# Side chain swaps in a nanobody against a Vibrio DUF1488 protein

The target was a DUF1488 family protein from Vibrio.

Target sequence: MSEWNFENSDRWYQVDPEQIKFDGEFNGIRCVFAVSVSEINDHFNSYDSRANAEENFDENQSFFYDLAIEAADGDEPEFDDDEPYFHFIDL

Starting nanobody, numbered sequentially along the chain: EVQLVESGGGLVQPGGSLTLSCAASGFTFSSYIMAWYRQAPGKKRELVAYILRSGSPNYMKSVKGRFTISRDNAKNSVYLQMNSLRAEDTAVYYCAAINIRLRMTYWGQGTLVTVSS

Backbone model:
């Protein structure tokens, strides 16, 4: 059975492109997810700013974790030494 | 043609109940997360509740215990049972269908819920 854990997840902002990134664990293996700042804000009909994207993410963490699971579903995480696997969430 | 059609909105007194329905067509309903959002004038759109393909539901804090989301894949429909309604629940409610793997999000036109105090 696949087991995702986001209990110790962090999120952070990254430029070029502007994204909110966050991590989770799949059977103990770290995976990183990215979602566009502008896509988050459009989804919540908010002015397109970093501050709004962070607020929208923080208010809806469980939703983004469930989207992350959906984005990774059907794919085994690829493991390249200790580097985290990476997935985009297209919202 | 993809359609999400909400119904069941209306005027209700505080403490009252309403059931919203969203009928879907033009896509494979069972492959989508179904969600209810709401937006009041001057406010951003809020995620109220969503229900995974498995039928597992999730709720925003302010509605947990009062609202129940459910889906019927045979009828291509999602529902929001709203109990113990409050003035702050007044908003236009939107049905949404989300499939991240297909990169698709569809939105309904919305149904108005007014809770008069």
């Amino acid at each position: 059975m696949s087991e995702w854990n986001f209990e110790n997840s962090d999120r952070w902002y990254q430029v070029d492109p502007e994204q909110i990134k966050f991590d989770g664990e799949f059977n103990g293996i770290r995976c990183v997810f990215a979602v566009s700042v502008s896509e988050i804000n459009d989804h919540f009909n908010s002015y397109d700013s970093r501050a709004n994207a962070e607020e929208n993410f923080d208010e809806n963490q469980s939703f983004f974790y469930d989207l992350a699971i959906e984005a990774a579903d059907g794919d085994e995480p690829e493991f390249d030494d200790d580097e985290p696997y990476f997935h985009f969430i297209d919202l | 043609e993809v359609q999400l059609v909400e119904s069941g909105g209306g005027l209700v007194q505080p403490g009252g109940s309403l059931t919203l329905s969203c009928a879907a067509s033009g896509f494979t309903f069972s492959s989508y997360i179904m969600a209810w959002y709401r937006q009041a004038p001057g406010k951003k759109r809020e995620l109220v509740a969503y229900i995974l393909r498995s039928g597992s539901p999730n709720y925003m804090k302010s509605v947990k215990g009062r609202f129940t989301i459910s889906r019927d894949n045979a009828k291509n429909s999602v529902y929001l049972q709203m109990n113990s309604l409050r003035a702050e629940d007044t908003a236009v409610y939107y049905c949404a269908a989300i499939n991240i793997r297909l990169r698709m999000t569809y939105w309904g036109q919305g149904t108005l819920v007014t809770v008069s105090s």

All structures and outcomes here were computed rather than measured, and may not reflect real binding.

## The CDR loops and the target's acidic residues

In the Ile33→Asn/Leu52→Val/Arg53→Glu mutant, the binder's predicted hold on the target was weaker. Ile33 in CDR1 had rested against target Glu70, while Arg53 in CDR2 had formed salt bridges with target Glu70 and Asp73. Neither replacement kept a steady contact, and the new glutamate may have been repelled. The pose shifted, taking position 52 from target Asp66 to target Phe79 and Pro84. The starting design remained the parent, the best design so far and the basis for the next mutant.

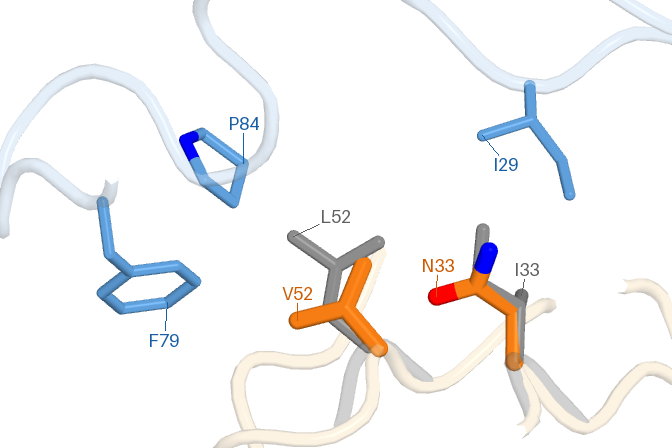
Leu52→Val and Ile33→Asn with target Ile29, Phe79 and Pro84, the old binder laid onto the new pose (old side chains gray, new ones orange, target residues blue). These views use one predicted model apiece and draw its polar contacts as dashes; a bond that most other predictions lack is treated as absent in the text.

Arg103→Leu was predicted to destabilize the complex greatly. This CDR3 arginine had lain against target Asp90 and formed a salt bridge with it. Leucine cannot pair with a carboxylate, and the mutant had no reliable pose, suggesting that the charge pair was an important anchor.

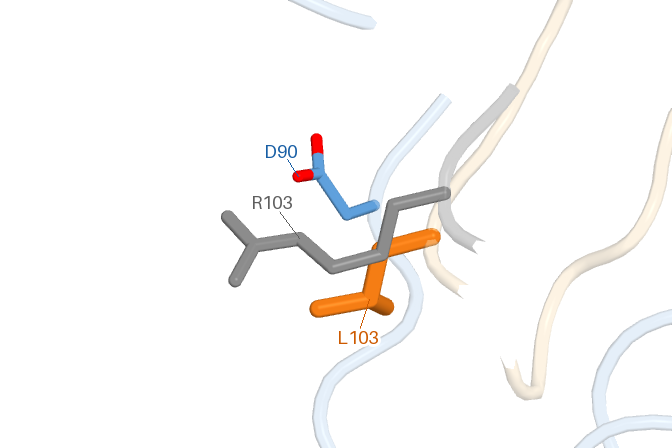
Arg103→Leu beside target Asp90.

Relative to the parent, Arg53→Pro/Ile100→Leu/Arg103→Asn reduced predicted binding. The swaps removed the positive charges facing target Glu70, Asp73 and Asp90, and reshaped a CDR3 side chain that had nestled against target Leu67, Ala71 and Ile89. Lost charge pairing was a plausible cause, but the mutant's placement was too uncertain to show new contacts.

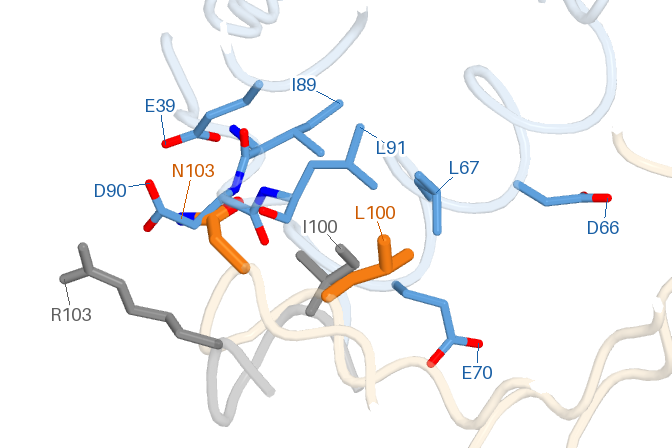
Ile100→Leu and Arg103→Asn laid onto the parent's pose, with target Leu67, Glu70, Ile89 and Asp90.

The Ile33→Phe/Tyr50→Asn/Arg101→Lys mutant's modelled grip was far looser than before. Tyr50 in CDR2 had hydrogen bonded to target Asp66 and the backbone of target Ser62 and Phe63, while pressing against Phe63 and Asp66. Asparagine was probably too short to do the same. Without a dependable pose, however, the loss could also have involved Ile33, formerly against target Glu70, or Arg101 in CDR3, formerly against target Ala71 and Asp73.

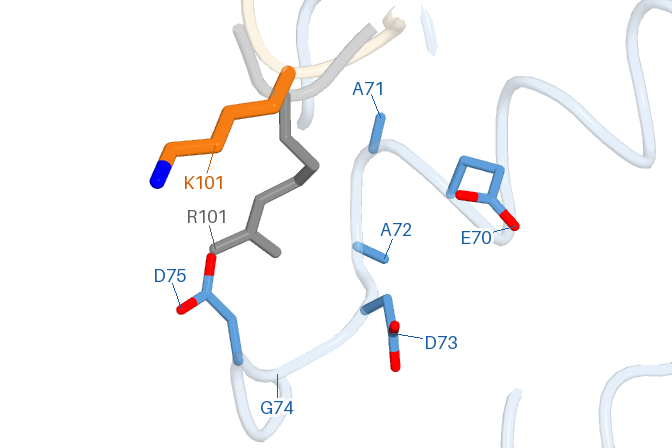
Arg101→Lys laid onto the parent's pose, with target Glu70, Ala71 and Asp73.

For Arg53→Asn/Arg101→Val/Arg103→Asn, computed binding was far weaker than the parent's. Each arginine had contacted an acidic target residue, among Glu70, Asp73 and Asp90, and each replacement was neutral. No convincing pose emerged, consistent with a loss of attraction to this negatively charged surface.

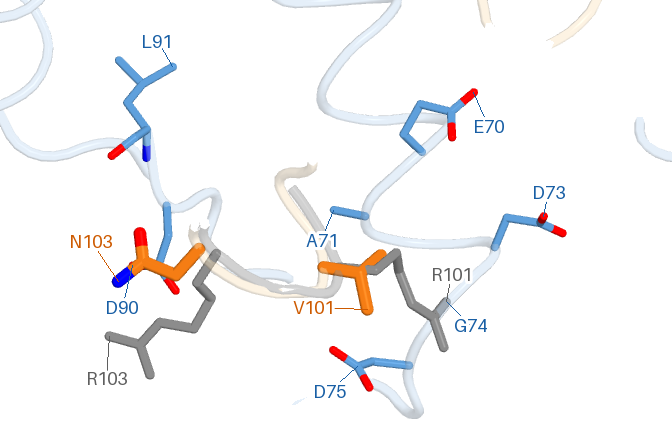
Arg101→Val and Arg103→Asn with target Ala71, Asp73 and Asp90.

## CDR2 and the helix around target Asp66

In the Leu52→Arg/Arg103→Asn/Met104→Leu mutant, the expected hold on the target was much weaker. Leu52 had leaned on target Asp66, whereas Met104 in CDR3 had no steady partner. An arginine near Asp66 might seem attractive, but it came with removal of the charge facing target Asp90, and the binder could not be placed reliably.

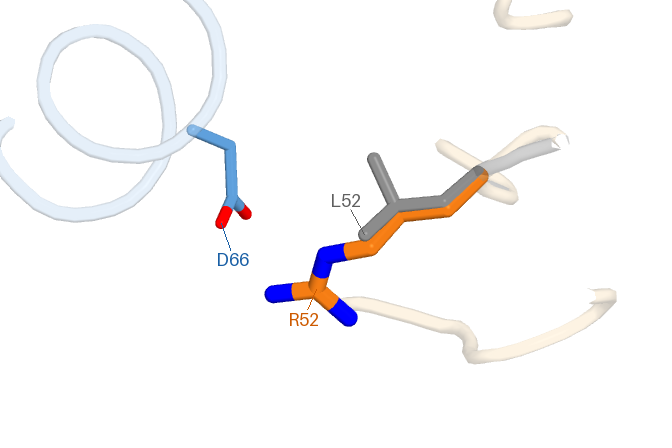
Leu52→Arg laid onto the parent's pose, beside target Asp66.

The predicted outcome of Tyr50→Pro/Ile98→Leu/Arg103→Glu was a less stable complex. Proline lacked the aromatic ring and hydroxyl that had engaged the target helix, leucine reshaped a CDR3 residue adjoining target Phe63, and glutamate reversed the charge facing target Asp90. The pose was uncertain, and the contacts did not explain why this mutant lost less than Arg103→Leu alone.

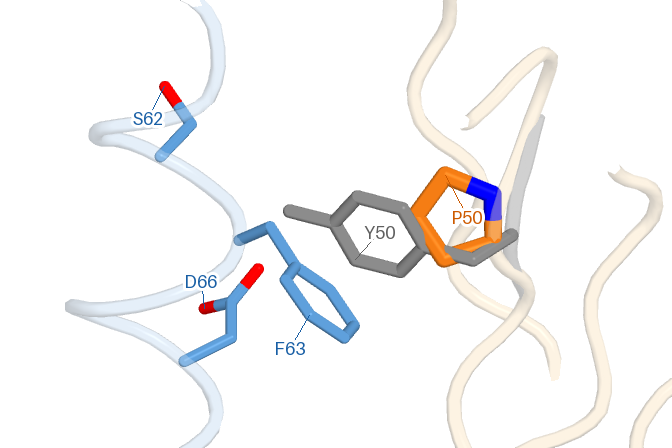
Tyr50→Pro laid onto the parent's pose, with target Ser62, Phe63 and Asp66.

What Tyr50→Phe/Arg53→Tyr/Ile100→Arg did to modelled binding was reduce it sharply. Phenylalanine kept the ring at position 50 but lacked its hydrogen bonding hydroxyl. Position 53 lost its charge, and position 100 gained one beside the nonpolar target residues Leu67, Ala71 and Ile89. Any of these could have hurt, and no trustworthy pose distinguished them.

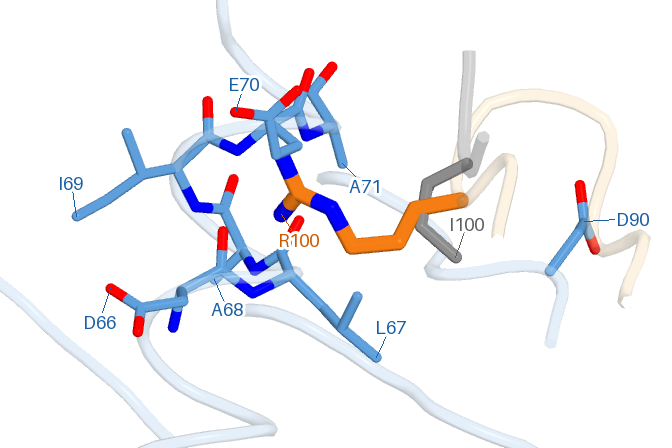
Ile100→Arg laid onto the parent's pose, with target Leu67, Glu70 and Ala71.

The Leu52→His mutant's predicted grip was much looser than the parent's. A flat, polar ring replaced the leucine lying against target Asp66, and the binder found no well-defined position. Histidine may have fitted poorly among this parent's loops, though the leucine's contact hardly explained so large a loss.

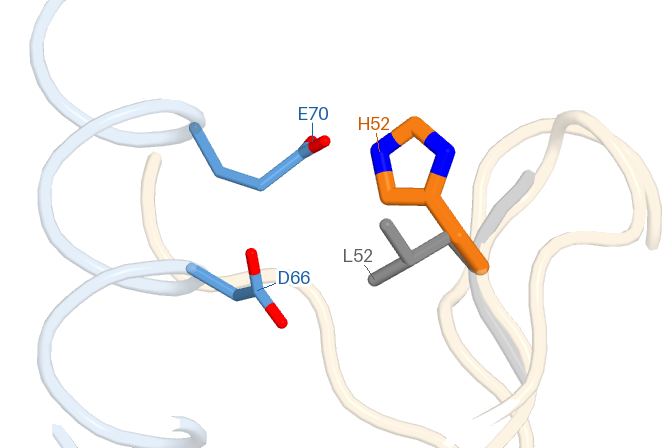
Leu52→His laid onto the parent's pose, with target Asp66 and Glu70.

## CDR3 and the surface around target Asp90 and Leu91

For Tyr32→Gly/Leu52→His/Thr105→Trp, predicted binding was stronger than the parent's. Thr105 in CDR3 had only grazed target His43 and Leu91, whereas tryptophan's broad ring settled against both and reached target Phe63. Gly32 in CDR1 brushed target Glu70, where tyrosine had made no steady contact, and His52 also brushed Glu70 in place of leucine's contact with target Asp66.

Elsewhere, Ile100 gained contact with target Glu70 as Ile33 and Arg53 lost theirs, and Arg103 kept only its salt bridge to target Asp90. Since His52 alone had hurt, Trp105 covering a largely hydrophobic patch was a plausible source of the gain, although Gly32 could also have helped by making room. All three swaps were carried forward as the new parent.

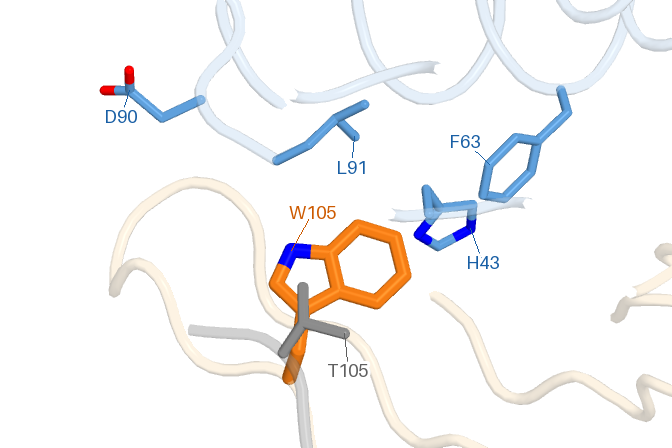
Thr105→Trp with target His43, Phe63, Asp90 and Leu91.

In the Arg53→Pro/Met104→Lys/Trp105→Thr mutant, the computed hold was far weaker. Neither Arg53 nor Met104 had a steady target partner in this parent, so suspicion fell on removing the tryptophan from target His43, Phe63 and Leu91. Proline or lysine might also have disturbed the loops, and the pose was unresolved.

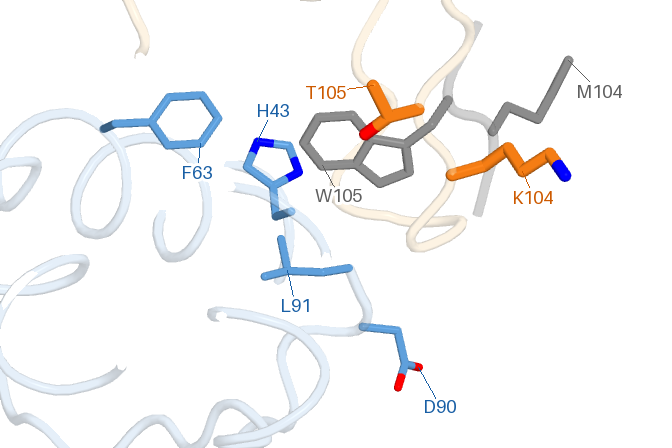
Trp105→Thr and Met104→Lys laid onto the parent's pose, with target His43, Phe63 and Leu91.

Tyr50→Asn/Arg101→Ser/Arg103→Glu severely destabilized the modelled complex. In the parent, Arg101 lay along target Glu70, Ala71 and Asp73, hydrogen bonding to the backbone of the latter two. Serine had much less reach, and the other swaps removed the tyrosine from the target helix and reversed the charge facing target Asp90. No credible pose remained, even with Trp105 present.

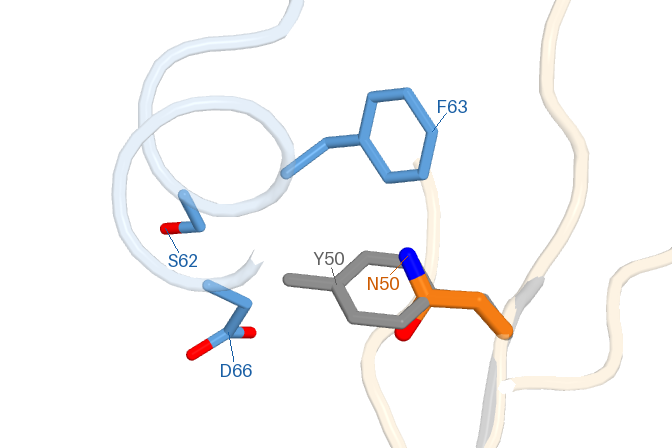
Tyr50→Asn laid onto the parent's pose, with target Ser62, Phe63 and Asp66.

Made on this parent, Arg103→Leu again greatly reduced predicted binding. The arginine's contact was now just the salt bridge to target Asp90, yet without it the binder could not be confidently positioned. The neighboring tryptophan apparently could not substitute for that charge pair.

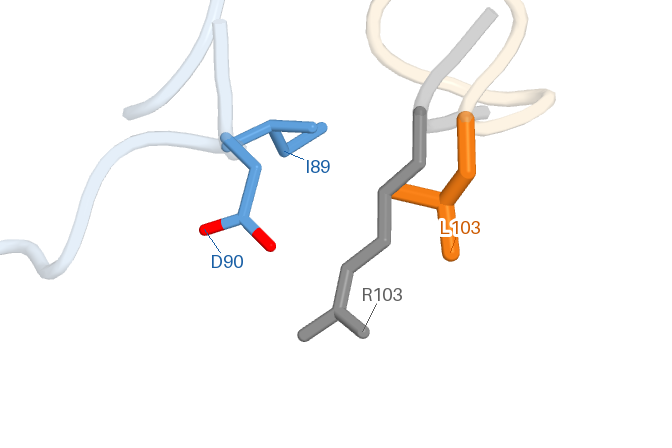
Arg103→Leu with target Ile89 and Asp90.

## The loops around target Asp66 and Glu70

The Arg53→His/Gly55→Ser/Ile98→Val mutant's expected grip was tighter than before. At CDR2 positions that had lacked steady contacts, His53 hydrogen bonded to target Glu70 and Ser55 to target Asp66, both offering donors to carboxylates. The smaller Val98 gave up contact with target Phe63, while Ile33 came against target Phe63 and Leu67, and His52 sat more fully against Glu70. The loops may have seated better on the helix, but no swap could be credited alone. This mutant became the parent.

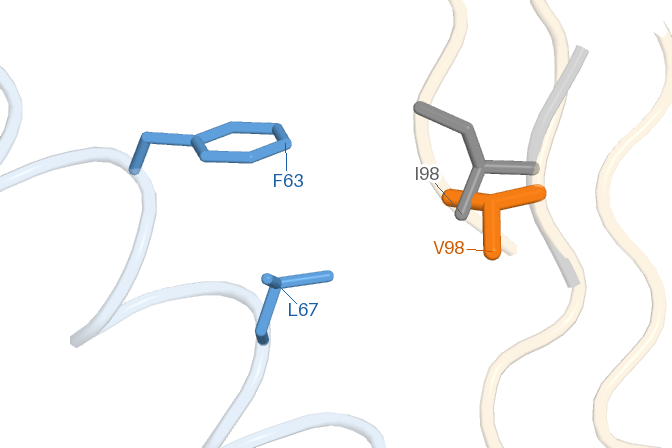
Ile98→Val with target Phe63 and Leu67.

With Ile100→His, computed binding was stronger than that of the parent. Isoleucine's packing against target Glu70 gave way to a hydrogen bond from the His100 backbone to the same residue. In CDR2, His52 reached target Ile69 and Ser54 gained a hydrogen bond to target Asp66. Because His100 bonded through its backbone, the benefit probably came from how the loops settled. The swap was kept in the next parent.

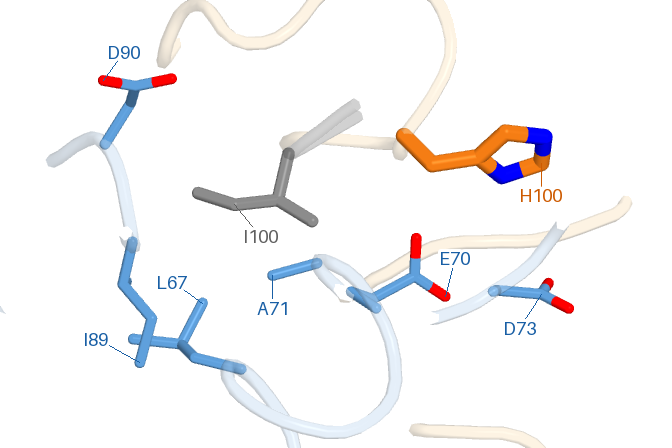
Ile100→His with target Leu67, Glu70, Ala71 and Ile89.

In the Ser54→Leu/Arg103→His/Trp105→Leu mutant, the predicted hold was much weaker. Leu54 had no hydroxyl for target Asp66, and the shorter, mostly neutral His103 was an unlikely salt bridge partner for target Asp90. Leu105 offered less surface than the tryptophan, which by then spanned target His43, Phe63, Leu67 and Leu91. No clear pose emerged, and these effects could not be separated.

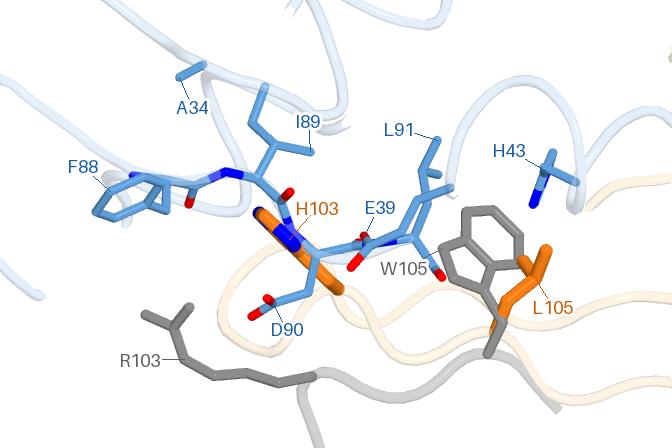
Arg103→His and Trp105→Leu laid onto the parent's pose, with target His43, Asp90 and Leu91.

The computed outcome of Ser31→Lys/Ser55→Pro/Asn99→Ile was a less stable complex. Lys31 gave an unengaged CDR1 position a salt bridge to target Asp73, but positions 54 and 55 both lost their hydrogen bonds to target Asp66, perhaps because proline removed a hydroxyl and constrained the turn. In CDR3, position 99 lost its faint contact with target Glu70, and His100 bonded to that glutamate through its side chain instead of its backbone. The new salt bridge apparently did not repay the losses.

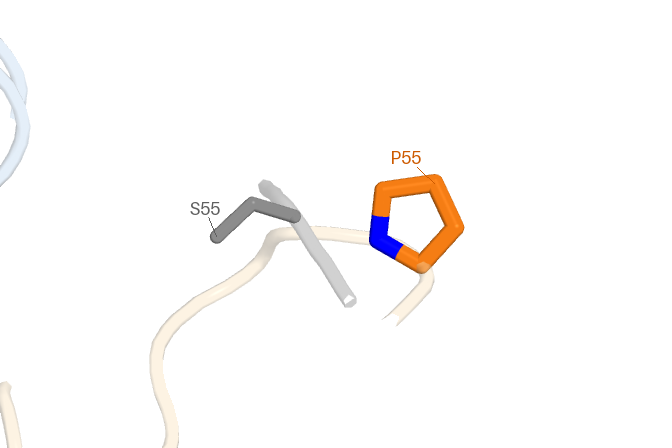
Ser55→Pro with the old binder laid onto the new pose and no target residue near enough to draw.

Relative to the parent, Tyr50→Met/Ser54→Arg/Arg103→Tyr sharply reduced expected binding. The swaps removed hydroxyls bonded to target Asp66, the ring against target Phe63 and the charge paired with target Asp90. Arg54 could in principle have paired with Asp66, but there was no reliable pose to support that.

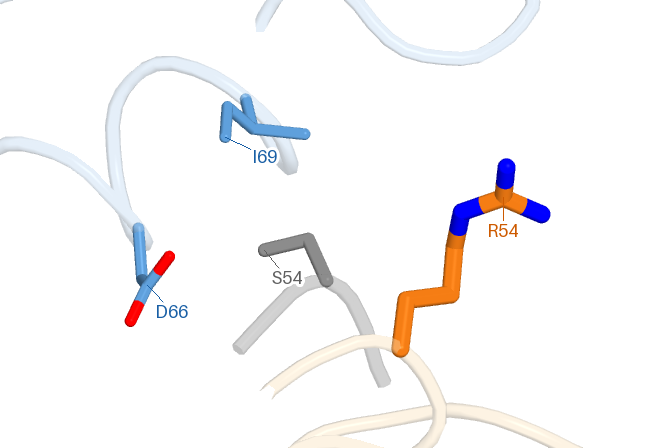
Ser54→Arg laid onto the parent's pose, with target Asp66 and Ile69.

## The interface as a whole

The best design overall carried Tyr32→Gly/Leu52→His/Arg53→His/Gly55→Ser/Ile98→Val/Ile100→His/Thr105→Trp. It had a confidently modelled interface and was predicted to bind far better than the starting nanobody.

Final sequence: EVQLVESGGGLVQPGGSLTLSCAASGFTFSSGIMAWYRQAPGKKRELVAYIHHSSSPNYMKSVKGRFTISRDNAKNSVYLQMNSLRAEDTAVYYCAAVNHRLRMWYWGQGTLVTVSS

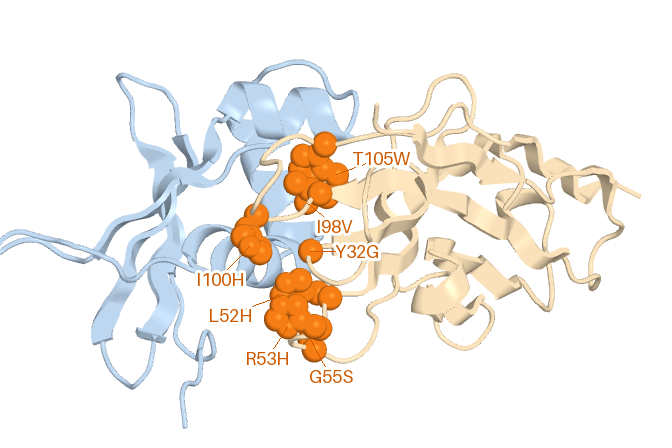
The final complex, with the target pale blue, the binder pale orange and the side chains that differ from the start as orange spheres.

The predictions favored a binder with arginine at 103 to pair with target Asp90, the preference best supported by single swaps. They also favored a large aromatic at 105, covering target His43, Phe63, Leu67 and Leu91, and tyrosine at 50, supplying both ring and hydroxyl to target Ser62, Phe63 and Asp66. Those two positions were only ever changed alongside others.

Along the target helix, the favored arrangement put hydrophobic Ile33 against target Phe63 and Leu67, and small hydroxyl side chains at 54 and 55 beside target Asp66. His52 and the backbones of Gly32 and His100 hydrogen bonded to target Glu70. The binder's framework also contributed, although it was never varied: Tyr37, Gln39, Arg45 and Trp107 met the target stretch from His43 to Asn45, Lys44 engaged target Asn56 and Glu59, and Leu47 lay against target Phe63.

The predictions argued against neutralizing or reversing the charge at binder position 103 and, less directly, against replacing Tyr50, shrinking Trp105 or putting proline into CDR2. Positive charge was not favored everywhere, since Arg53 was replaced in an improved mutant and the Lys31 salt bridge appeared in a poorer one. Histidine at 52 was disfavored alone and accepted together with Gly32 and Trp105, so its predicted value depended on the rest of the design.